# A nanobody against LptE, variant by variant

The nanobody covers a mixed surface on the LPS-assembly lipoprotein LptE from Halomonadaceae: a loop carrying an aspartate, neighboring strands and loops with both nonpolar and charged side chains, and the end of the C-terminal helix.

Target sequence: MKRRSFISRALILLAATTLLAGCGFQLRGVGDTALDVPAVALSSPSGELRDAVAQALQGAGASLEDDAPLRVNLDEEQIRETRLTQGSSGNQQRRLTLTVPFSVQRSEDNAYLLDQQTLEASTNLTVDNDNLLSQDELRNEALASLRQEAARQLVDRLRALETP

Starting nanobody: EVQLLESGGGEVQPGGSLRLSCAASGFAVSNYAVHWYRQAPGKQREWVSTILYLGIWLYASSVKGRFTISRDNAKNTLYLQMSSLRAEDTAVYYCAKRVGGPFVPEDAFYWGQGTLVTVKP

Modelled complex:
Amino acid sequence: MKRRSFISRALILLAATTLLAGCGFQLRGVGDTALDVPAVALSSPSGELRDAVAQALQGAGASLEDDAPLRVNLDEEQIRETRLTQGSSGNQQRRLTLTVPFSVQRSEDNAYLLDQQTLEASTNLTVDNDNLLSQDELRNEALASLRQEAARQLVDRLRALETP
Amino acid sequence: EVQLLESGGGEVQPGGSLRLSCAASGFAVSNYAVHWYRQAPGKQREWVSTILYLGIWLYASSVKGRFTISRDNAKNTLYLQMSSLRAEDTAVYYCAKRVGGPFVPEDAFYWGQGTLVTVKP
Repeated sequence: MKRRSFISRALILLAATTLLAGCGFQLRGVGDTALDVPAVALSSPSGELRDAVAQALQGAGASLEDDAPLRVNLDEEQIRETRLTQGSSGNQQRRLTLTVPFSVQRSEDNAYLLDQQTLEASTNLTVDNDNLLSQDELRNEALASLRQEAARQLVDRLRALETP
Repeated sequence: EVQLLESGGGEVQPGGSLRLSCAASGFAVSNYAVHWYRQAPGKQREWVSTILYLGIWLYASSVKGRFTISRDNAKNTLYLQMSSLRAEDTAVYYCAKRVGGPFVPEDAFYWGQGTLVTVKP
């Protein structure tokens, strides 16, 4: 009798420890960006967005091949800047929004697996109205960051086709 | 415990057909991407086909039009119907499912033991 009770308590404690260890050791980003599909074809205008998407797909373990089983179609990026602060003096807050229309097709029959989709990323930036060169540098740096975020979202959308 | 058991391999003439099965346990094939891979003698393992959890099928260009992936969710079984077989299709065929969870820094999959397909010249 005591051996059965002790074994049952040990199994419960082991199960509880396993659950707690699982929660405590989870690192976001590691392994959860990997794609199961080995290759992707990328149709996109040339430019920094294409480069960011290509790097993200390759970083997720997919090769870029024209003869791949999936084709990702990126449309032209769309950039919108919105003023957040009222008034005209001092530092101004602006929101920079990048939108990228995209679709995903199965290469064998051109069926749309994802159609009429968008990637969207935004960031706020503070600009100095008295320094135009600083504004351009900040804007370009923000756009580079938004393109990397859009590329990450694309990889996540492809992963969502592979797992719930 | 996840297990994958392939069957249905054998010897066949060029142009012939075989149907491979992969009996899965420890997970529902309806909820995950499940894959067929193959490994010819002296070659690296290569991807053949995938069925995604929503039922979307994908094929390697080398097998498109000749192979059909499917699944039976009630039997928890993955299939590969192979037709118009060629000598270059000779390989050990494996089914696979990704190992999920944290701290998986590489492509980790559960693999079956494989089933041999031989296409005689």

All structures here are predicted, and the effect of each substitution is inferred from the modelled interface rather than measured. Numbering runs sequentially along each chain and follows no antibody scheme. Each variant is compared with the current lead, initially the starting nanobody.

## Around the target's Asp36 loop

Problem: What does His35Lys/Pro102Tyr do to the binder's CDR1 and CDR3?

Solution: It brings a large predicted loss. His35 packs against and hydrogen-bonds to target Asp36, while Pro102 has no stable partner. The variant cannot be placed reliably on the target, so neither substitution can be singled out. Lysine may look a natural match for aspartate, but it lacks histidine's compact ring.

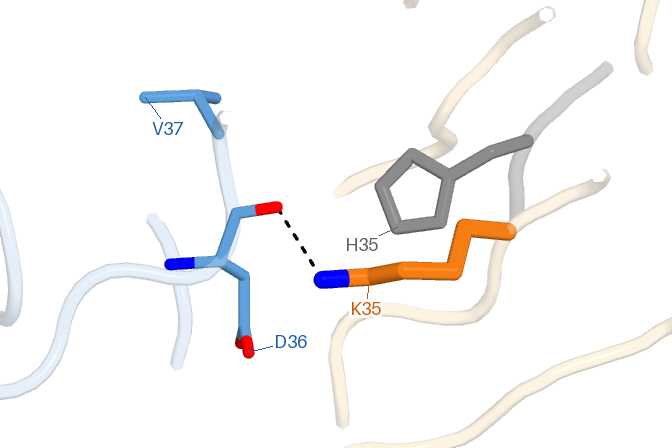
His35Lys beside target Asp36 and Val37, with the old side chain in gray, the new in orange and target residues in blue. Here and below, any dashes link polar atoms that lie close in one sampled model; the discussion ignores those that don't recur across predictions.

Problem: How does Gly100Arg in CDR3 fare?

Solution: It ranks better and becomes the current lead. Glycine makes no lasting contact, whereas arginine forms salt bridges with target Asp36 and Glu162 and hydrogen-bonds to the target backbone at Gly31 and Ala34. Linking the two acidic residues probably outweighs any repulsion from nearby target Arg159.

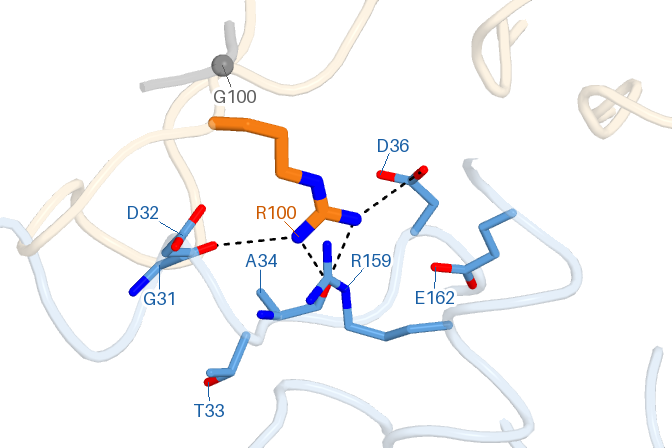
Gly100Arg among target Gly31, Ala34, Asp36, Arg159 and Glu162.

## Along CDR2 and CDR3

Problem: What follows from Trp57Pro/Phe103Gly?

Solution: The pair is expected to hurt. In CDR2, proline keeps a backbone hydrogen bond to target Arg106 but gives up tryptophan's packing against that residue and target Glu108. In CDR3, glycine loses phenylalanine's contact with target Arg28. Removing either aromatic side chain could explain the result.

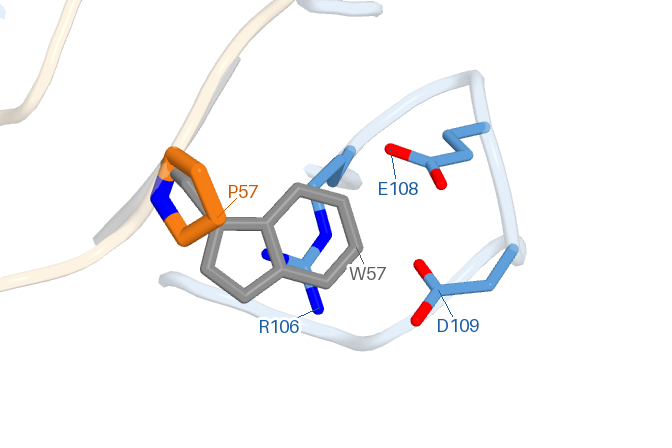
Trp57Pro beside target Arg106, Glu108 and Asp109.

Problem: What is the effect of Val104Gln in CDR3?

Solution: The predicted effect is neutral, and the lead stands. Val104 shares a backbone hydrogen bond with target Gly31, while glutamine only brushes target Arg28 and Gly29. Neither the valine side chain nor that bond appears essential.

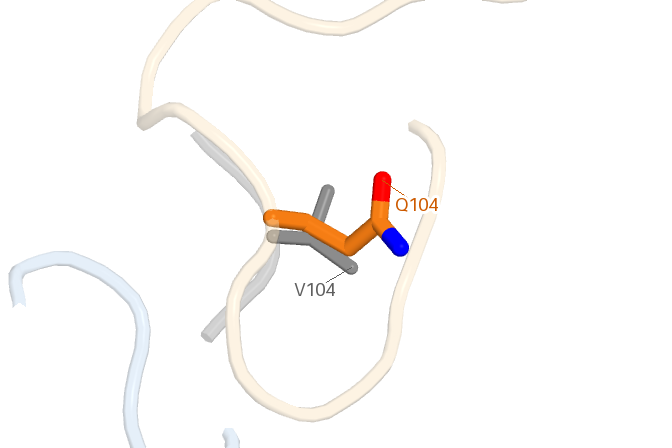
Val104Gln, with the old binder laid onto the new pose.

Problem: Where does Ile56Leu/Val104Glu rank?

Solution: It ranks far worse. In the lead, CDR2's Ile56 rests on target Leu113 and Val104 bonds to target Gly31, but the variant's pose is too uncertain for comparison. Since glutamine is tolerated at 104, the added negative charge or the altered branching at 56 may be responsible.

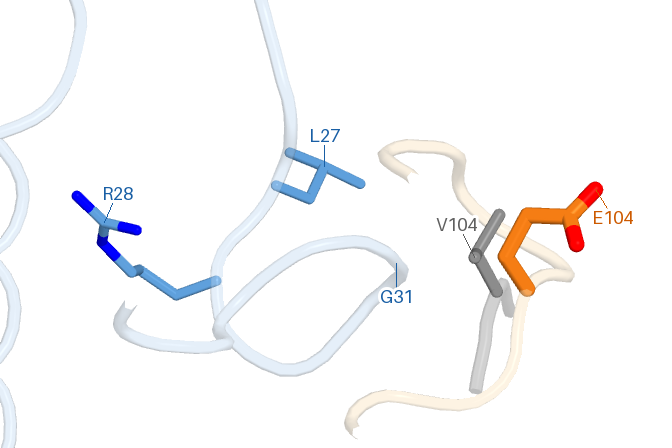
Val104Glu near target Leu27, Arg28 and Gly31.

Problem: What happens with Arg98Ser/Phe103Leu, both in CDR3?

Solution: The predicted effect is negative. Arg98 forms a salt bridge with target Asp36, hydrogen-bonds to the backbone of target Leu35 and lies against target Ala34. Short, neutral serine offers only a hydrogen bond to Asp36, and Leu103 loses the contact with target Arg28. The pose also shifts, and binder Arg100 loses its bonds to target Gly31 and Glu162. This suggests that Arg98 anchors the loop, although its role is not isolated.

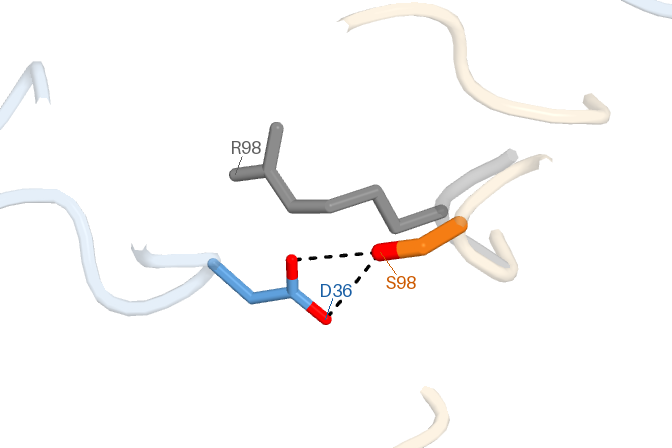
Arg98Ser beside target Asp36, with the old binder laid onto the new pose.

## The rim formed by CDR1 and CDR3

Problem: How does Asn31Leu/Glu106Pro compare with the lead?

Solution: It gives a predicted gain, and both substitutions carry forward. Before and after, binder position 31 only grazes the target's C-terminus, and position 106 lightly touches target Val30 and Ala34. Elsewhere, binder His35 gains a hydrogen bond to target Asp36. Proline might stiffen CDR3, or removing a negative charge might suit this acidic region, but the direct contacts explain little.

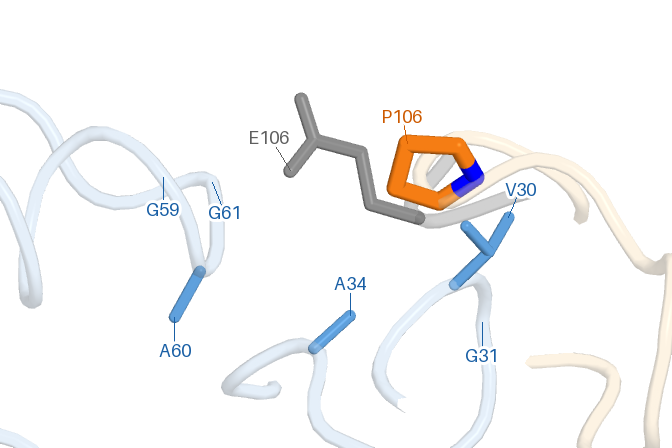
Glu106Pro near target Val30, Ala34 and Gly59 to Gly61.

Problem: What does Tyr32Leu/Gly101Arg do?

Solution: This variant ranks worse. Binder position 32 stays in faint contact with target Glu162. Gly101 makes a backbone hydrogen bond to target Asp32, whereas arginine merely skims that residue and target Gly31. Glycine's flexibility may permit the bond, though the lost tyrosine ring could also matter.

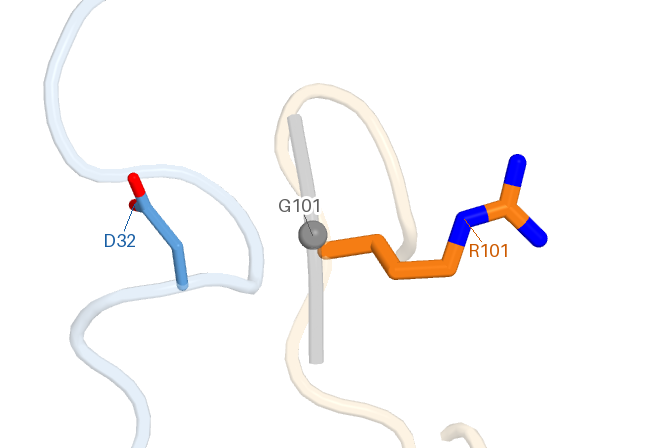
Gly101Arg beside target Asp32.

## CDR2 and the neighboring loops

Problem: How does Trp57Pro fare on its own?

Solution: The result is a predicted loss. Proline makes a backbone hydrogen bond to target Arg106 but lacks tryptophan's packing against target Arg106 and Glu108. Binder Tyr59 picks up contact with Glu108, while binder His35 loses its hydrogen bond to target Asp36. The broad indole ring seems useful for covering these long target side chains.

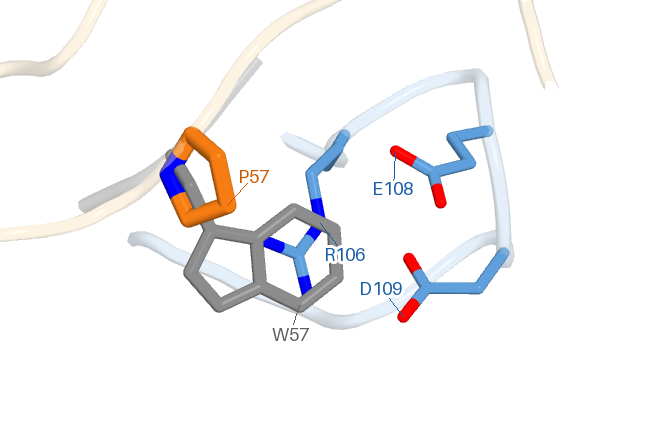
Trp57Pro with target Arg106, Glu108 and Asp109.

Problem: What comes of Leu58Tyr/Val104Tyr?

Solution: The predicted effect is strongly negative. CDR2's Leu58 nestles against target Pro69, Leu70 and Arg106, and tyrosine loses the Arg106 contact. Tyr104 gives up the backbone bond to target Gly31. A larger, more polar ring may fit poorly at 58, but either substitution could contribute.

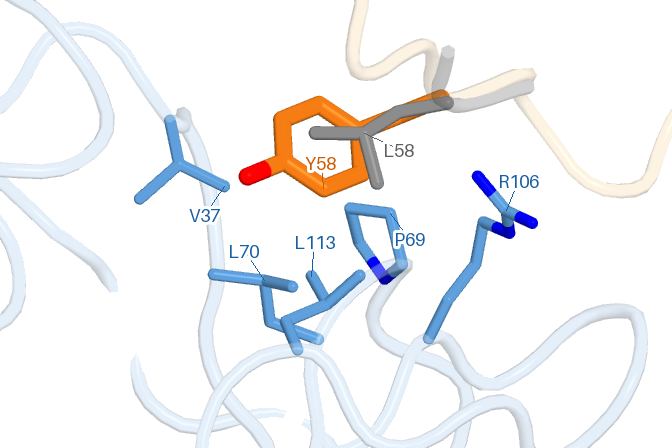
Leu58Tyr among target Val37, Pro69, Leu70, Arg106 and Leu113.

Problem: Where does Leu58Phe/Arg98Asn stand?

Solution: It is expected to hurt substantially. It replaces both the leucine that meets target Pro69, Leu70 and Arg106 and the arginine paired with target Asp36. No dependable pose emerges, so crowding at 58 and lost charge at 98 remain only plausible causes.

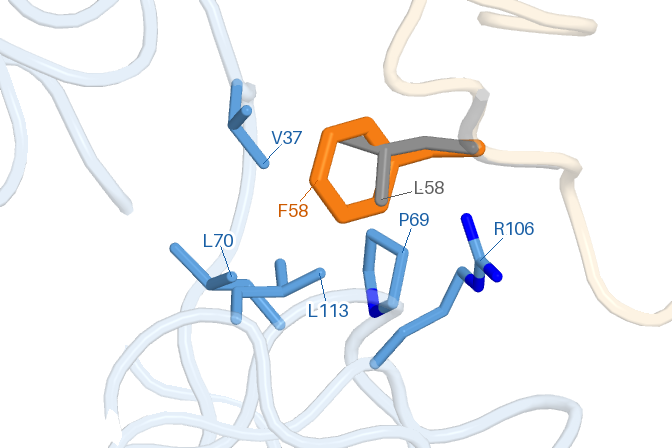
Leu58Phe with target Pro69, Leu70 and Arg106.

Problem: What is the effect of Leu52Tyr/Phe103Tyr?

Solution: The variant ranks about the same and is not kept. Tyr52 in CDR2 lies against target Leu161 and Glu162, as leucine does. Tyr103 loses the contact that phenylalanine makes with target Leu27 in this lead, while binder Leu31 gains a backbone hydrogen bond to target Thr163. Both substitutions may be tolerated, or their effects may cancel.

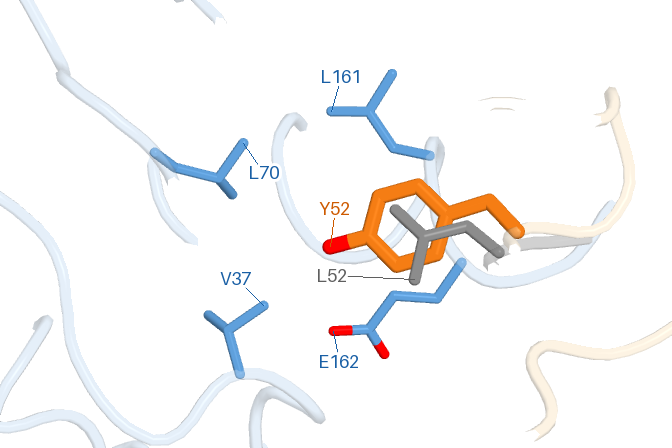
Leu52Tyr near target Val37, Leu70, Leu161 and Glu162.

Problem: What does Leu58Val do alone?

Solution: It ranks worse. Valine still touches target Pro69, Leu70 and Arg106, so the contact partners do not explain the difference. The shorter, beta-branched side chain probably fills the space less well.

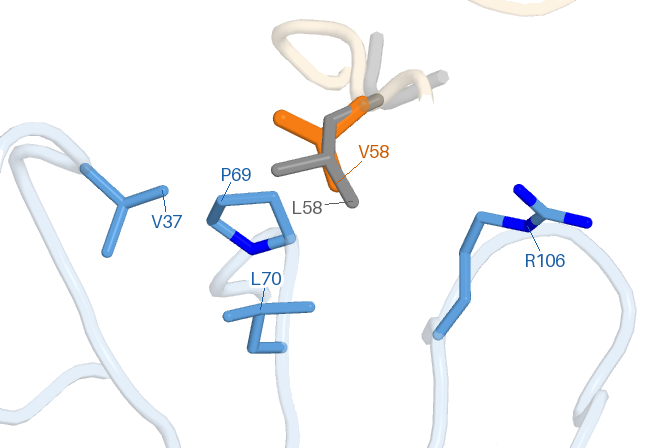
Leu58Val among target Val37, Pro69, Leu70 and Arg106.

Problem: How does Tyr32Phe/Pro102Val, in CDR1 and CDR3, compare?

Solution: The pair brings a predicted loss. Both positions make only glancing contacts before and after. However, binder Arg100 loses its salt bridges to target Asp36 and Glu162 and its hydrogen bond to target Ala34. Pro102 may shape the loop that aims this arginine, though an effect of the missing tyrosine hydroxyl cannot be excluded.

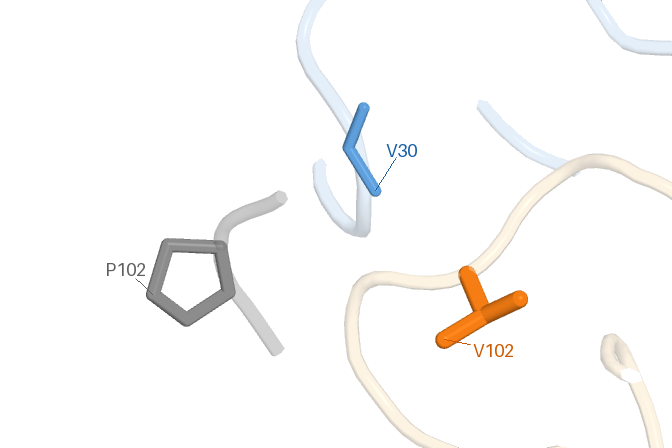
Pro102Val near target Val30, with the old binder laid onto the new pose.

Problem: What happens with Tyr53Lys/Ile56Trp in CDR2?

Solution: It is expected to help and becomes the current lead. Tyr53 lies along target Leu161 to Pro164. Lysine keeps the packing against target Thr163, hydrogen-bonds to the target backbone at Ala160 and Thr163, and pairs its own backbone with that of target Leu161. Where Ile56 meets only target Leu113, tryptophan also covers target Arg106 and Ala111. Binder Tyr32 now settles against target Thr163 and Pro164. Lysine's charge may suit the exposed carbonyls at the helix end, and tryptophan may bury more surface, but their contributions cannot be separated.

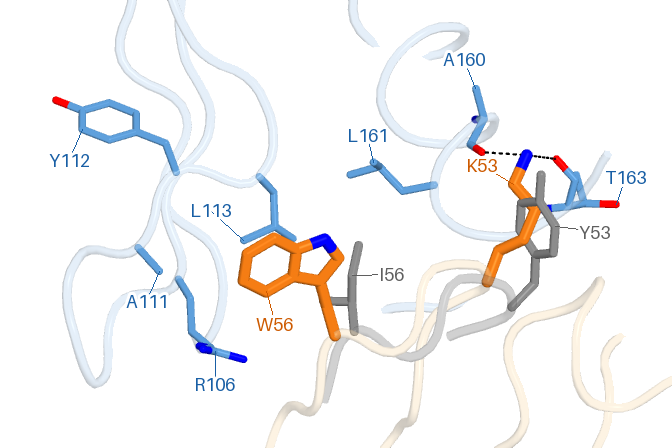
Tyr53Lys/Ile56Trp with target Arg106, Ala111, Leu113, Ala160, Leu161 and Thr163.

## The whole interface

The best design overall carries Asn31Leu/Tyr53Lys/Ile56Trp/Gly100Arg/Glu106Pro. It ranks far better than the start, and its interface is predicted with confidence.

Final nanobody: EVQLLESGGGEVQPGGSLRLSCAASGFAVSLYAVHWYRQAPGKQREWVSTILKLGWWLYASSVKGRFTISRDNAKNTLYLQMSSLRAEDTAVYYCAKRVRGPFVPPDAFYWGQGTLVTVKP

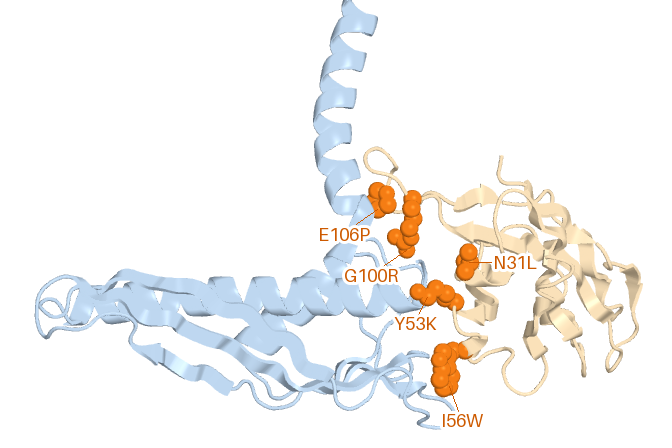
The final complex, with the target in pale blue, the binder in pale orange and side chains that differ from the start as orange spheres.

The predictions favor a binder that surrounds target Asp36 with His35, Arg98 and Arg100, the last also reaching target Glu162. Over the target patch of Pro69, Leu70, Arg106, Glu108 and Leu113, they favor a broad ring at binder position 57 and leucine at 58. Tryptophan at 56 is favored together with lysine at 53, which meets the target's helix end, as is the binder pair Leu31 and Pro106 at the rim.

The same predictions argue directly against proline at 57 and valine at 58. On the weaker evidence of paired substitutions, they favor keeping the binder's His35, Arg98, Gly101 and Pro102, and avoiding aromatic rings at 58 and a negative charge at 104.